The binder covers a mixed surface on a response regulator from Bacteroidota: a cluster of acidic side chains, a hydrophobic patch where helices meet a loop, and a polar, threonine-bearing edge.

The target sequence, possibly one domain of the protein: MNKNAPILIIEDDIDDQKFLQEIFIKLNYLNELVFLNDGEEAIEYLMQMKKVPFLIISDLNMPKINGIELRARVKENQAINIKCVPYILFSTTVAKNYIDDAYTMGIQGYFKKPIDPVELMAILKTIIEYWKFSYAPGMYM

The starting design, a helical minibinder of 91 residues: GKFTEEQGAKLRATRWSLKVAAEVIAEKGDKLSAAQNAELRAMGKRALALGPKAFLEIFPLERLREYAKNKNVRPIVGRLIELHAIVKASQ

Folding the sequences together gives this model.
């Protein structure tokens, strides 16, 4: 896994995608950002991808297919191999049943969306820095 | 005219904050405390400080009507729809 591989962001709101892109420009990482508009697009991308992503960041609060249901569908799809890719969920609230369900589906982090954009940038930096220092299967061979 | 890149970035950051606050309020049900009402009013005021055009872009009527389909946010969104009409009429 390449630590400069793409970061996938699953977010259905185009204005939030633009906002997140502006934050990532300020963070100045080399990783390409790939925005995916919904669960169906995300599954299609992951089935056809040529490069294993560095990190997946998904909104939990999405219409039709929420982020937990999406994680479950990705986990069950045998054509998708992202075992070494951190899968992070963001949600507007912290609910015990949602957190329990998400970790049962094998996510690597559950984060509350902050109201403050400065706090959002700090949280994203923390997540990315953590995983850039980590080791995953295939990285040290 | 059109927004500068800096004005657009501020608009999107303000939109993020208001959307997250509304969703947090929706997660607590359809009843609003006095504190939640004050927070919503303050957010609307901050959006209006960017100008009436910016407010209308943050809260497009079609998007507000889509959110109103969720019963938990309908009371909050209903207030935003009313404010949208007032701001629109002032154009």
């Amino acid at each position: 896994m390449n630590k400069n591989a793409p970061i996938l962001i699953i977010e259905d709101d185009i204005d939030d995608q633009k906002f997140l892109q502006e934050i990532f420009i300020k963070l100045n990482y080399l990783n390409e950002l790939v925005f995916l508009n919904d669960g169906e697009e995300a599954i299609e991308y992951l089935m056809q991808m040529k490069k294993v992503p560095f990190l997946i960041i998904s909104d939990l609060n999405m219409p039709k297919i929420n982020g937990i249901e999406l994680r479950a569908r990705v986990k069950e799809n045998q054509a998708i191999n992202i075992k070494c890719v951190p899968y992070i969920l963001f949600s507007t609230t912290v609910a015990k049943n949602y957190i329990d369900d998400a970790y049962t589906m094998g996510i690597q982090g559950y984060f509350k969306k902050p109201i403050d954009p400065v706090e959002l940038m700090a949280i994203l930096k923390t997540i990315i820095e953590y995983w850039k220092f980590s080791y995953a299967p295939g990285m040290y061979m | 005219g059109k927004f500068t890149e800096e004005q657009g970035a501020k608009l999107r950051a303000t939109r993020w904050s208001l959307k997250v606050a509304a969703e947090v309020i929706a997660e607590k049900g359809d009843k609003l405390s006095a504190a939640q009402n004050a927070e919503l009013r303050a957010m609307g005021k901050r959006a209006l400080a960017l100008g009436p055009k910016a407010f209308l872009e943050i809260f497009p009527l079609e998007r507000l009507r889509e959110y109103a389909k969720n019963k938990n946010v309908r009371p909050i969104v209903g207030r935003l729809i009313e404010l949208h009409a007032i701001v629109k009429a002032s154009q």

Every structure and outcome here is a computed prediction, untested by experiment. Each step makes one or more substitutions in the parent, the best binder so far, and is judged against it.

## Step 1: Position 23

Does predicted binding go up, down or stay flat after E23Y? Down. In the parent, Glu23 of the binder's first helix rests against target Thr92. A bulky aromatic ring may fit this polar edge poorly, but the variant has no reliable pose to confirm that. The parent stays.

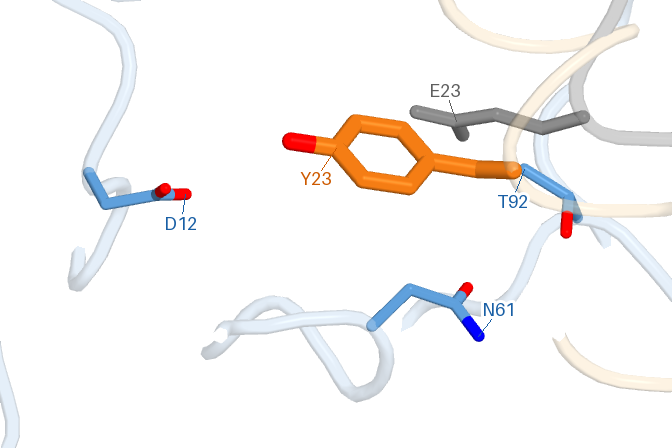
E23Y laid onto the parent's pose near target Asp12, Asn61 and Thr92, with the old side chain gray, the new one orange and target residues blue. Here and below, any dashes link polar atoms that lie close in one sampled model; the text follows the consensus of the predictions, so the two can differ.

## Step 2: Position 19

If K19E were made, would binding suffer? Yes, it is predicted to. Binder Lys19, also on the first helix, forms salt bridges with target Asp13 and Asp16. Glutamate would put a negative charge among these carboxylates, so repulsion is the likely cause, although the variant cannot be placed with confidence. It is dropped.

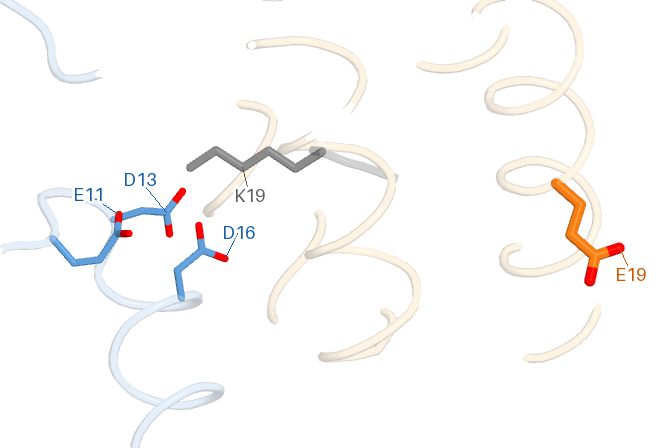
K19E laid onto the parent's pose, with target Glu11, Asp13 and Asp16.

## Step 3: Position 27

What does E27K do to the interaction? Nothing notable; the predicted interaction holds. Binder Glu27, farther along the first helix, hydrogen-bonds to target Asn61 and lies against Thr93. These partners are neutral, which may explain why charge reversal is tolerated, but the lysine variant's pose is uncertain. Glu27 remains.

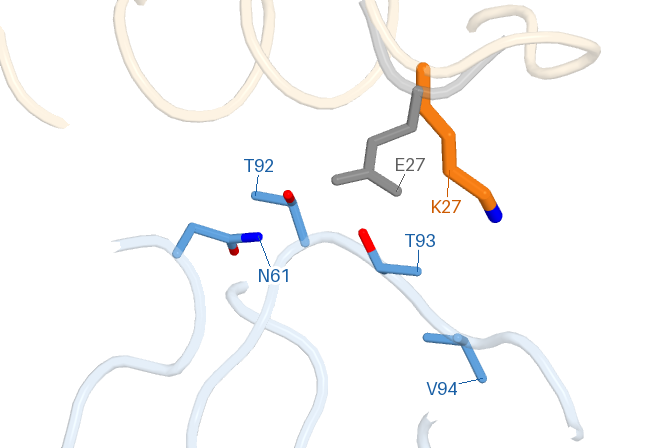
E27K with target Asn61, Thr92, Thr93 and Val94.

## Step 4: Positions 21 and 27

Does the A21G/E27Y variant bind less or more avidly than the parent? Less avidly, by prediction. Binder Ala21 only grazes target Ile115, while Glu27 meets target Asn61 and Thr93. Glycine could destabilize the first helix, or tyrosine could crowd the polar edge. No dependable pose emerges, and neither substitution can be singled out. Both are discarded.

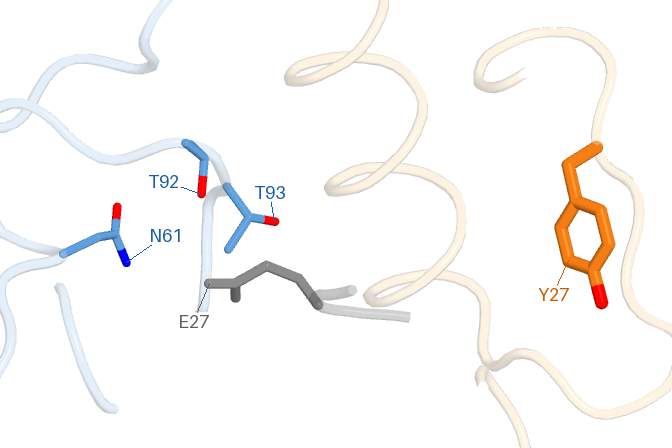
E27Y laid onto the parent's pose, with target Asn61, Thr92 and Thr93.

## Step 5: Positions 16 and 24

Is W16Y/V24I likely to hurt the interaction? No, it is expected to help. Both positions are on the first helix. Like the tryptophan before it, binder Tyr16 packs against target Phe19 and Leu120 and hydrogen-bonds to the backbone of Pro114, though it gives up contact with Asp16 and Lys113 in this model.

Binder Ile24 keeps valine's contact with target Thr92 and also reaches Ile115. A smaller ring and a longer aliphatic side chain may fit the hydrophobic patch better, but their contributions cannot be separated. This variant becomes the parent.

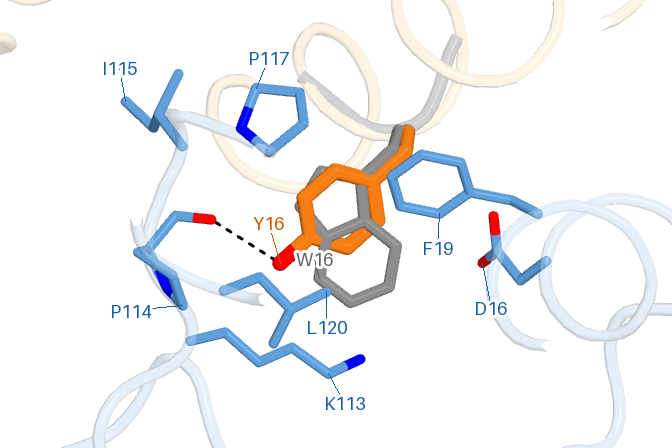
W16Y with target Asp16, Phe19, Lys113, Pro114, Ile115, Pro117 and Leu120.

## Step 6: Positions 5, 15 and 44

How would E5P/R15I/G44A change the interaction? It would greatly strengthen it, according to the model. Binder positions 5 and 44, in the first and second helices, make no steady target contact before or after. Binder Arg15, on the first helix, forms salt bridges with target Asp13, Asp15 and Asp16, whereas Ile15 merely brushes Asp15.

Other contacts appear, however: binder Lys19 pairs with target Glu11, binder Arg41 pairs with target Asp13, and binder Arg79 packs against target Pro117. Removing Arg15 may give neighboring basic residues better access to the acidic cluster, and alanine may steady the second helix. This step alone cannot divide the credit. All three substitutions carry forward.

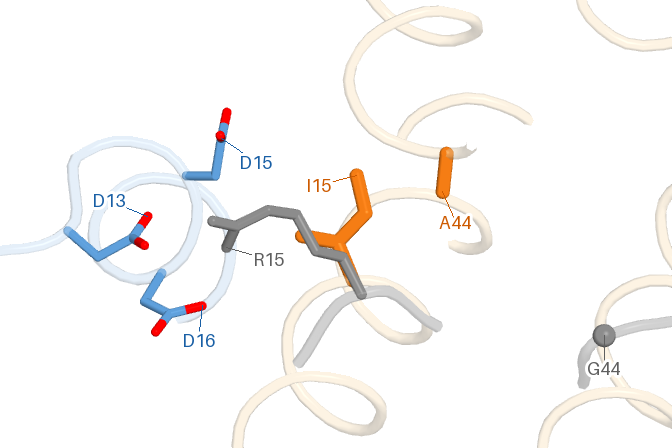
R15I and G44A with target Asp13, Asp15 and Asp16.

## Step 7: Positions 17, 27 and 76

Is predicted binding up, down or flat after S17N/E27D/I76P? Far down. In the parent, binder Ser17 hydrogen-bonds to the backbone of target Ile115 and packs against that residue, as does Ile76 from the binder's fifth helix. Binder Glu27 now hydrogen-bonds to target Thr93.

Asparagine may be too large, aspartate too short, and proline disruptive to the helix. With no trustworthy pose, these remain possibilities. The parent is kept.

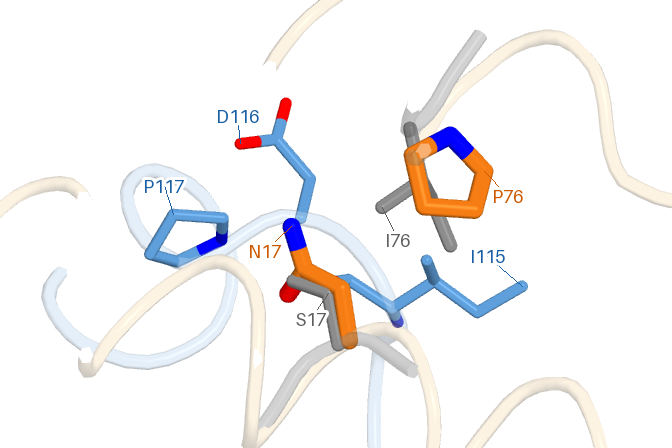
S17N and I76P with target Ile115, Asp116 and Pro117.

## Step 8: Positions 27 and 41

Would binding suffer with E27R/R41Y? Yes, the prediction is that it would suffer badly. The pair replaces binder Glu27, beside target Thr93, and second-helix Arg41, which forms salt bridges with target Asp13 and Asp16. Since lysine was tolerated at 27 earlier, losing the charge at 41 is the likelier cause. That is not isolated, though, and the new pose is unreliable. Neither is retained.

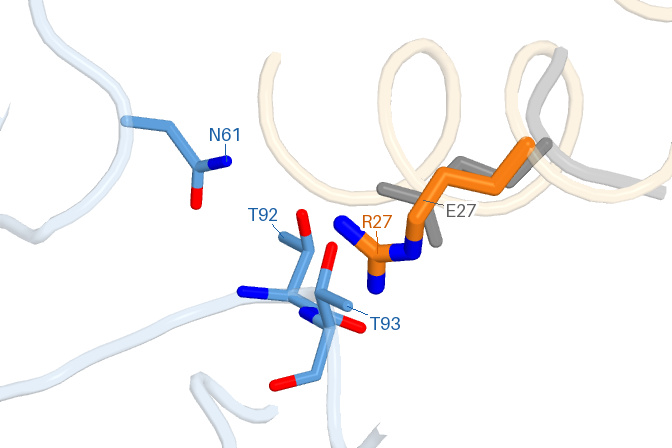
E27R laid onto the parent's pose, with target Asn61, Thr92 and Thr93.

## Step 9: Position 15

What does I15R do to the interaction? It loosens the predicted interaction sharply. The restored arginine regains its salt bridges to target Asp13, Asp15 and Asp16. Meanwhile binder Lys19 loses target Glu11, binder Arg41 loses target Asp13, and binder Lys45 loses target Asp15.

This reversal isolates one substitution from step 6 and shows that Ile15 matters in this design. Arginine seems to compete with its neighbors for the same acidic cluster, so a residue's own contacts can be a poor guide to its value. Ile15 stays.

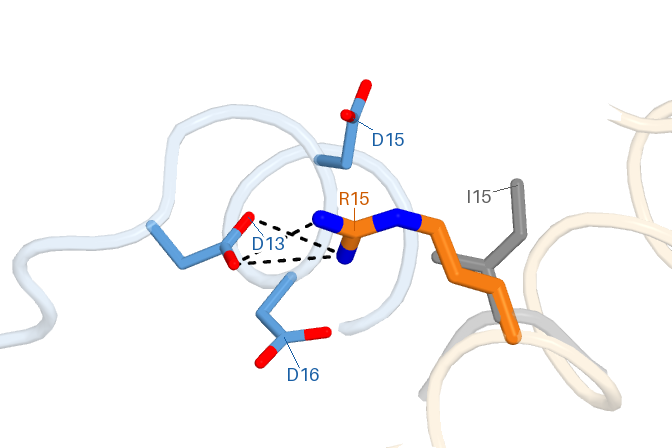
I15R with target Asp13, Asp15 and Asp16.

## Step 10: Position 12

Does the R12A variant bind less or more avidly than the parent? Much less avidly, as modelled. Binder Arg12, on the first helix, lies along target Lys18 and Glu22 and forms a salt bridge with the latter. Alanine manages only a glancing contact with target Phe19. The position appears to need reach, positive charge or both, and Arg12 is kept.

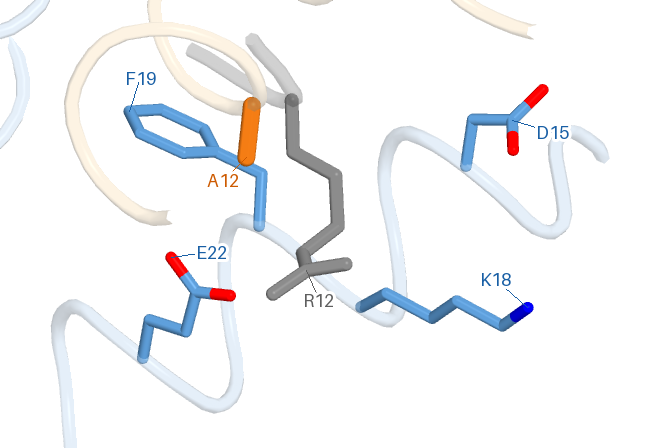
R12A with target Asp15, Lys18, Phe19 and Glu22.

## Step 11: Positions 19 and 76

Is K19E/I76M likely to hurt the interaction? Yes, a large loss is predicted. Binder Lys19 pairs with target Glu11, Asp13 and Asp16 in this parent, and binder Ile76 packs against target Ile115. The variant's placement is uncertain. Charge repulsion would agree with step 2, while methionine's share is unknown. The parent is unchanged.

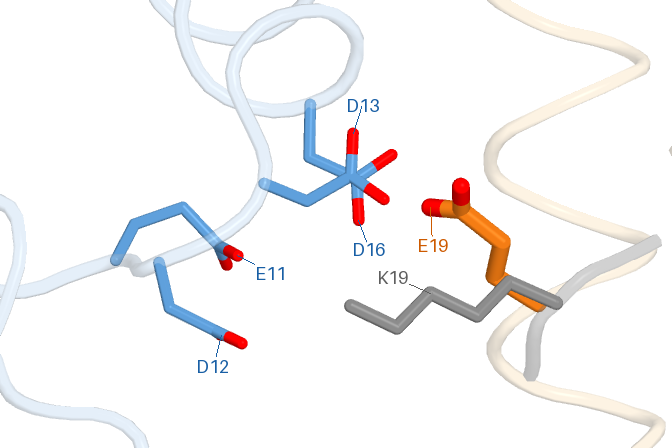
K19E laid onto the parent's pose, with target Glu11, Asp12, Asp13 and Asp16.

## Step 12: Position 9

How would A9E change the interaction? It is predicted to strengthen it. Binder Ala9, early in the first helix, scarcely reaches target Glu22. Glutamate packs against that residue and forms a salt bridge with target Lys26. These gains apparently outweigh both the like charge of Glu22 nearby and the loss of binder Glu27's hydrogen bond to target Thr93. The variant is the new parent.

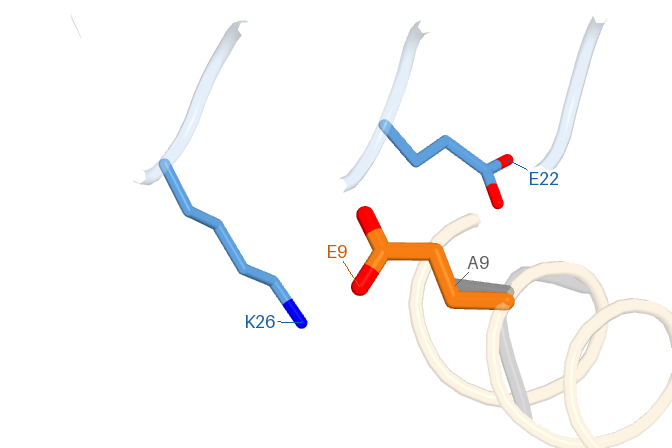
A9E with target Glu22 and Lys26.

## Step 13: Position 15

With Glu9 in place, is predicted binding up, down or flat after I15R? Far down. Isoleucine's light touch on target Asp15 and Asp16 gives way to salt bridges with both and with Asp13. Binder Lys19 trades target Asp12 for Asp13 and moves away from the like charge of target Lys113, while binder Glu27 stops packing against target Thr93.

Arginine again seems to disturb its neighbors, although these shifts do not readily explain so large a loss. Ile15 remains.

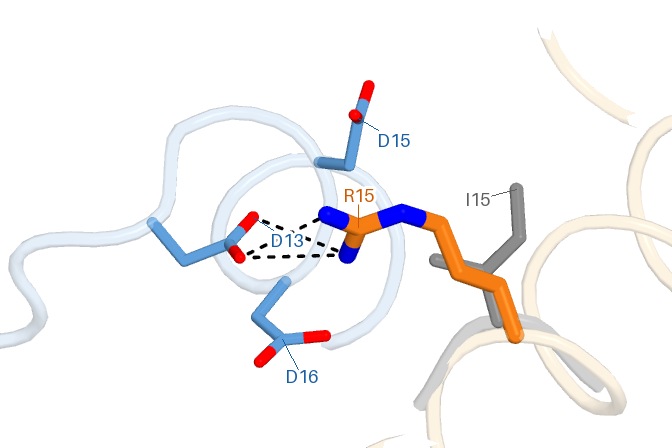
I15R with target Asp13, Asp15 and Asp16.

## Step 14: Position 53

If K53E were made, would binding suffer? Yes, in the prediction it would. Neither side chain at this third-helix position touches the target steadily. Elsewhere, binder Arg12, Lys19 and Arg79 lose contact with target Lys18, Asp12 and Pro117, respectively, while binder Glu27 regains its hydrogen bond to target Thr93.

A more negative binder may suit the acidic surface less well, but local contacts offer no explanation. Lys53 stays.

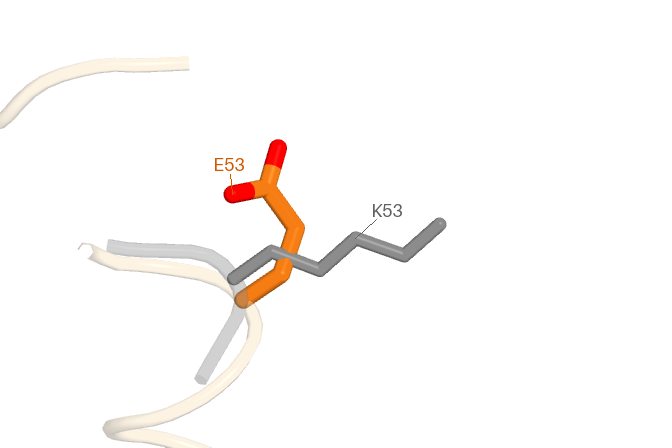
K53E, with no target residue close enough to be drawn.

## Step 15: Positions 27, 28 and 43

What does E27Q/K28A/M43L do to the interaction? Little; the predicted interaction holds. Binder Glu27 hydrogen-bonds to target Thr92 and packs against Thr92 and Thr93, whereas glutamine hydrogen-bonds to both. Binder positions 28 and 43, in the first and second helices, have no steady target contact in either design. As in step 3, a negative charge at 27 seems dispensable. With no gain, the parent is kept.

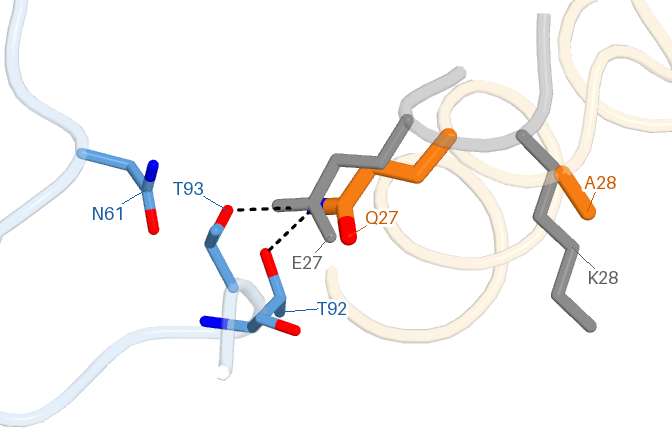
E27Q and K28A with target Asn61, Thr92 and Thr93.

## Step 16: Positions 15 and 19

Does the I15R/K19R variant bind less or more avidly than the parent? Far less avidly, the model predicts. Binder Arg15 forms a salt bridge with target Asp15, which isoleucine only skims. Binder Arg19 pairs with target Asp13 and Asp16, where lysine reached Glu11, Asp12 and Asp16. Binder Arg41 loses target Asp13 and Asp16, and binder Lys45 loses target Asp13.

The arginines appear to displace the second helix's salt bridges. Because I15R is so costly alone, K19R cannot be judged separately. Neither is adopted.

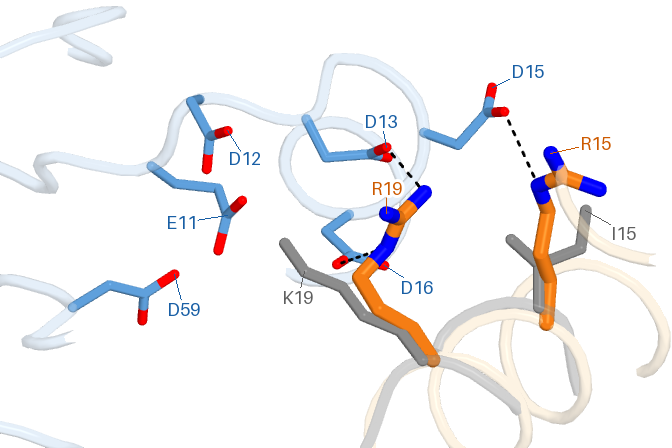
I15R and K19R with target Glu11, Asp12, Asp13, Asp15, Asp16 and Asp59.

## The resulting design

The best design is the one from step 12, carrying E5P/A9E/R15I/Y16 in place of Trp16/V24I/G44A. It is predicted to bind far better than the start, and its interface is modelled with confidence.

Its sequence: GKFTPEQGEKLRATIYSLKVAAEIIAEKGDKLSAAQNAELRAMAKRALALGPKAFLEIFPLERLREYAKNKNVRPIVGRLIELHAIVKASQ

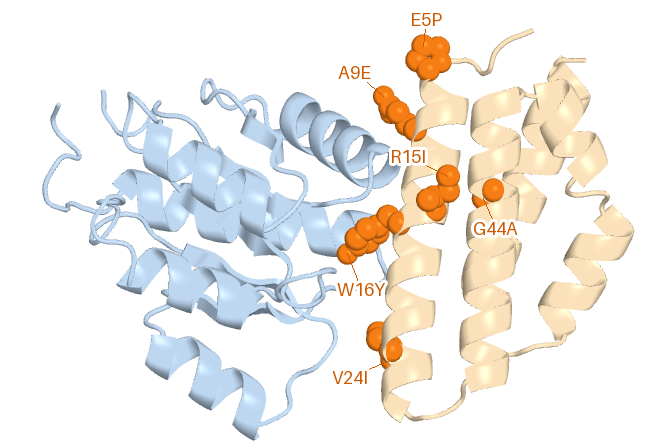
The final complex, with the target pale blue, the binder pale orange and side chains that differ from the start as orange spheres.

Against the target's acidic cluster of Glu11, Asp12, Asp13, Asp15 and Asp16, the predictions favor basic side chains at binder positions 19, 41 and 45, with isoleucine rather than arginine at 15. Along the adjoining target helix, they favor binder Arg12 facing Glu22 and binder Glu9 facing Lys26.

On the target's hydrophobic patch, the favored design sets aromatic Tyr16 against Phe19 and Leu120, small Ala13 against Phe19 and Pro117, and aliphatic Val20 and Ile24 against Ile115. Binder Tyr16 and Ser17 also hydrogen-bond to the target backbone, and binder Arg79 rests on target Pro117. At the threonine edge, binder position 27 accepts several long polar side chains.

The predictions argue against arginine at binder position 15, glutamate at 19 or 53, alanine at 12 and tyrosine at 23. Above all, they favor positive charges spaced around the acidic cluster so that each can reach a partner without displacing another.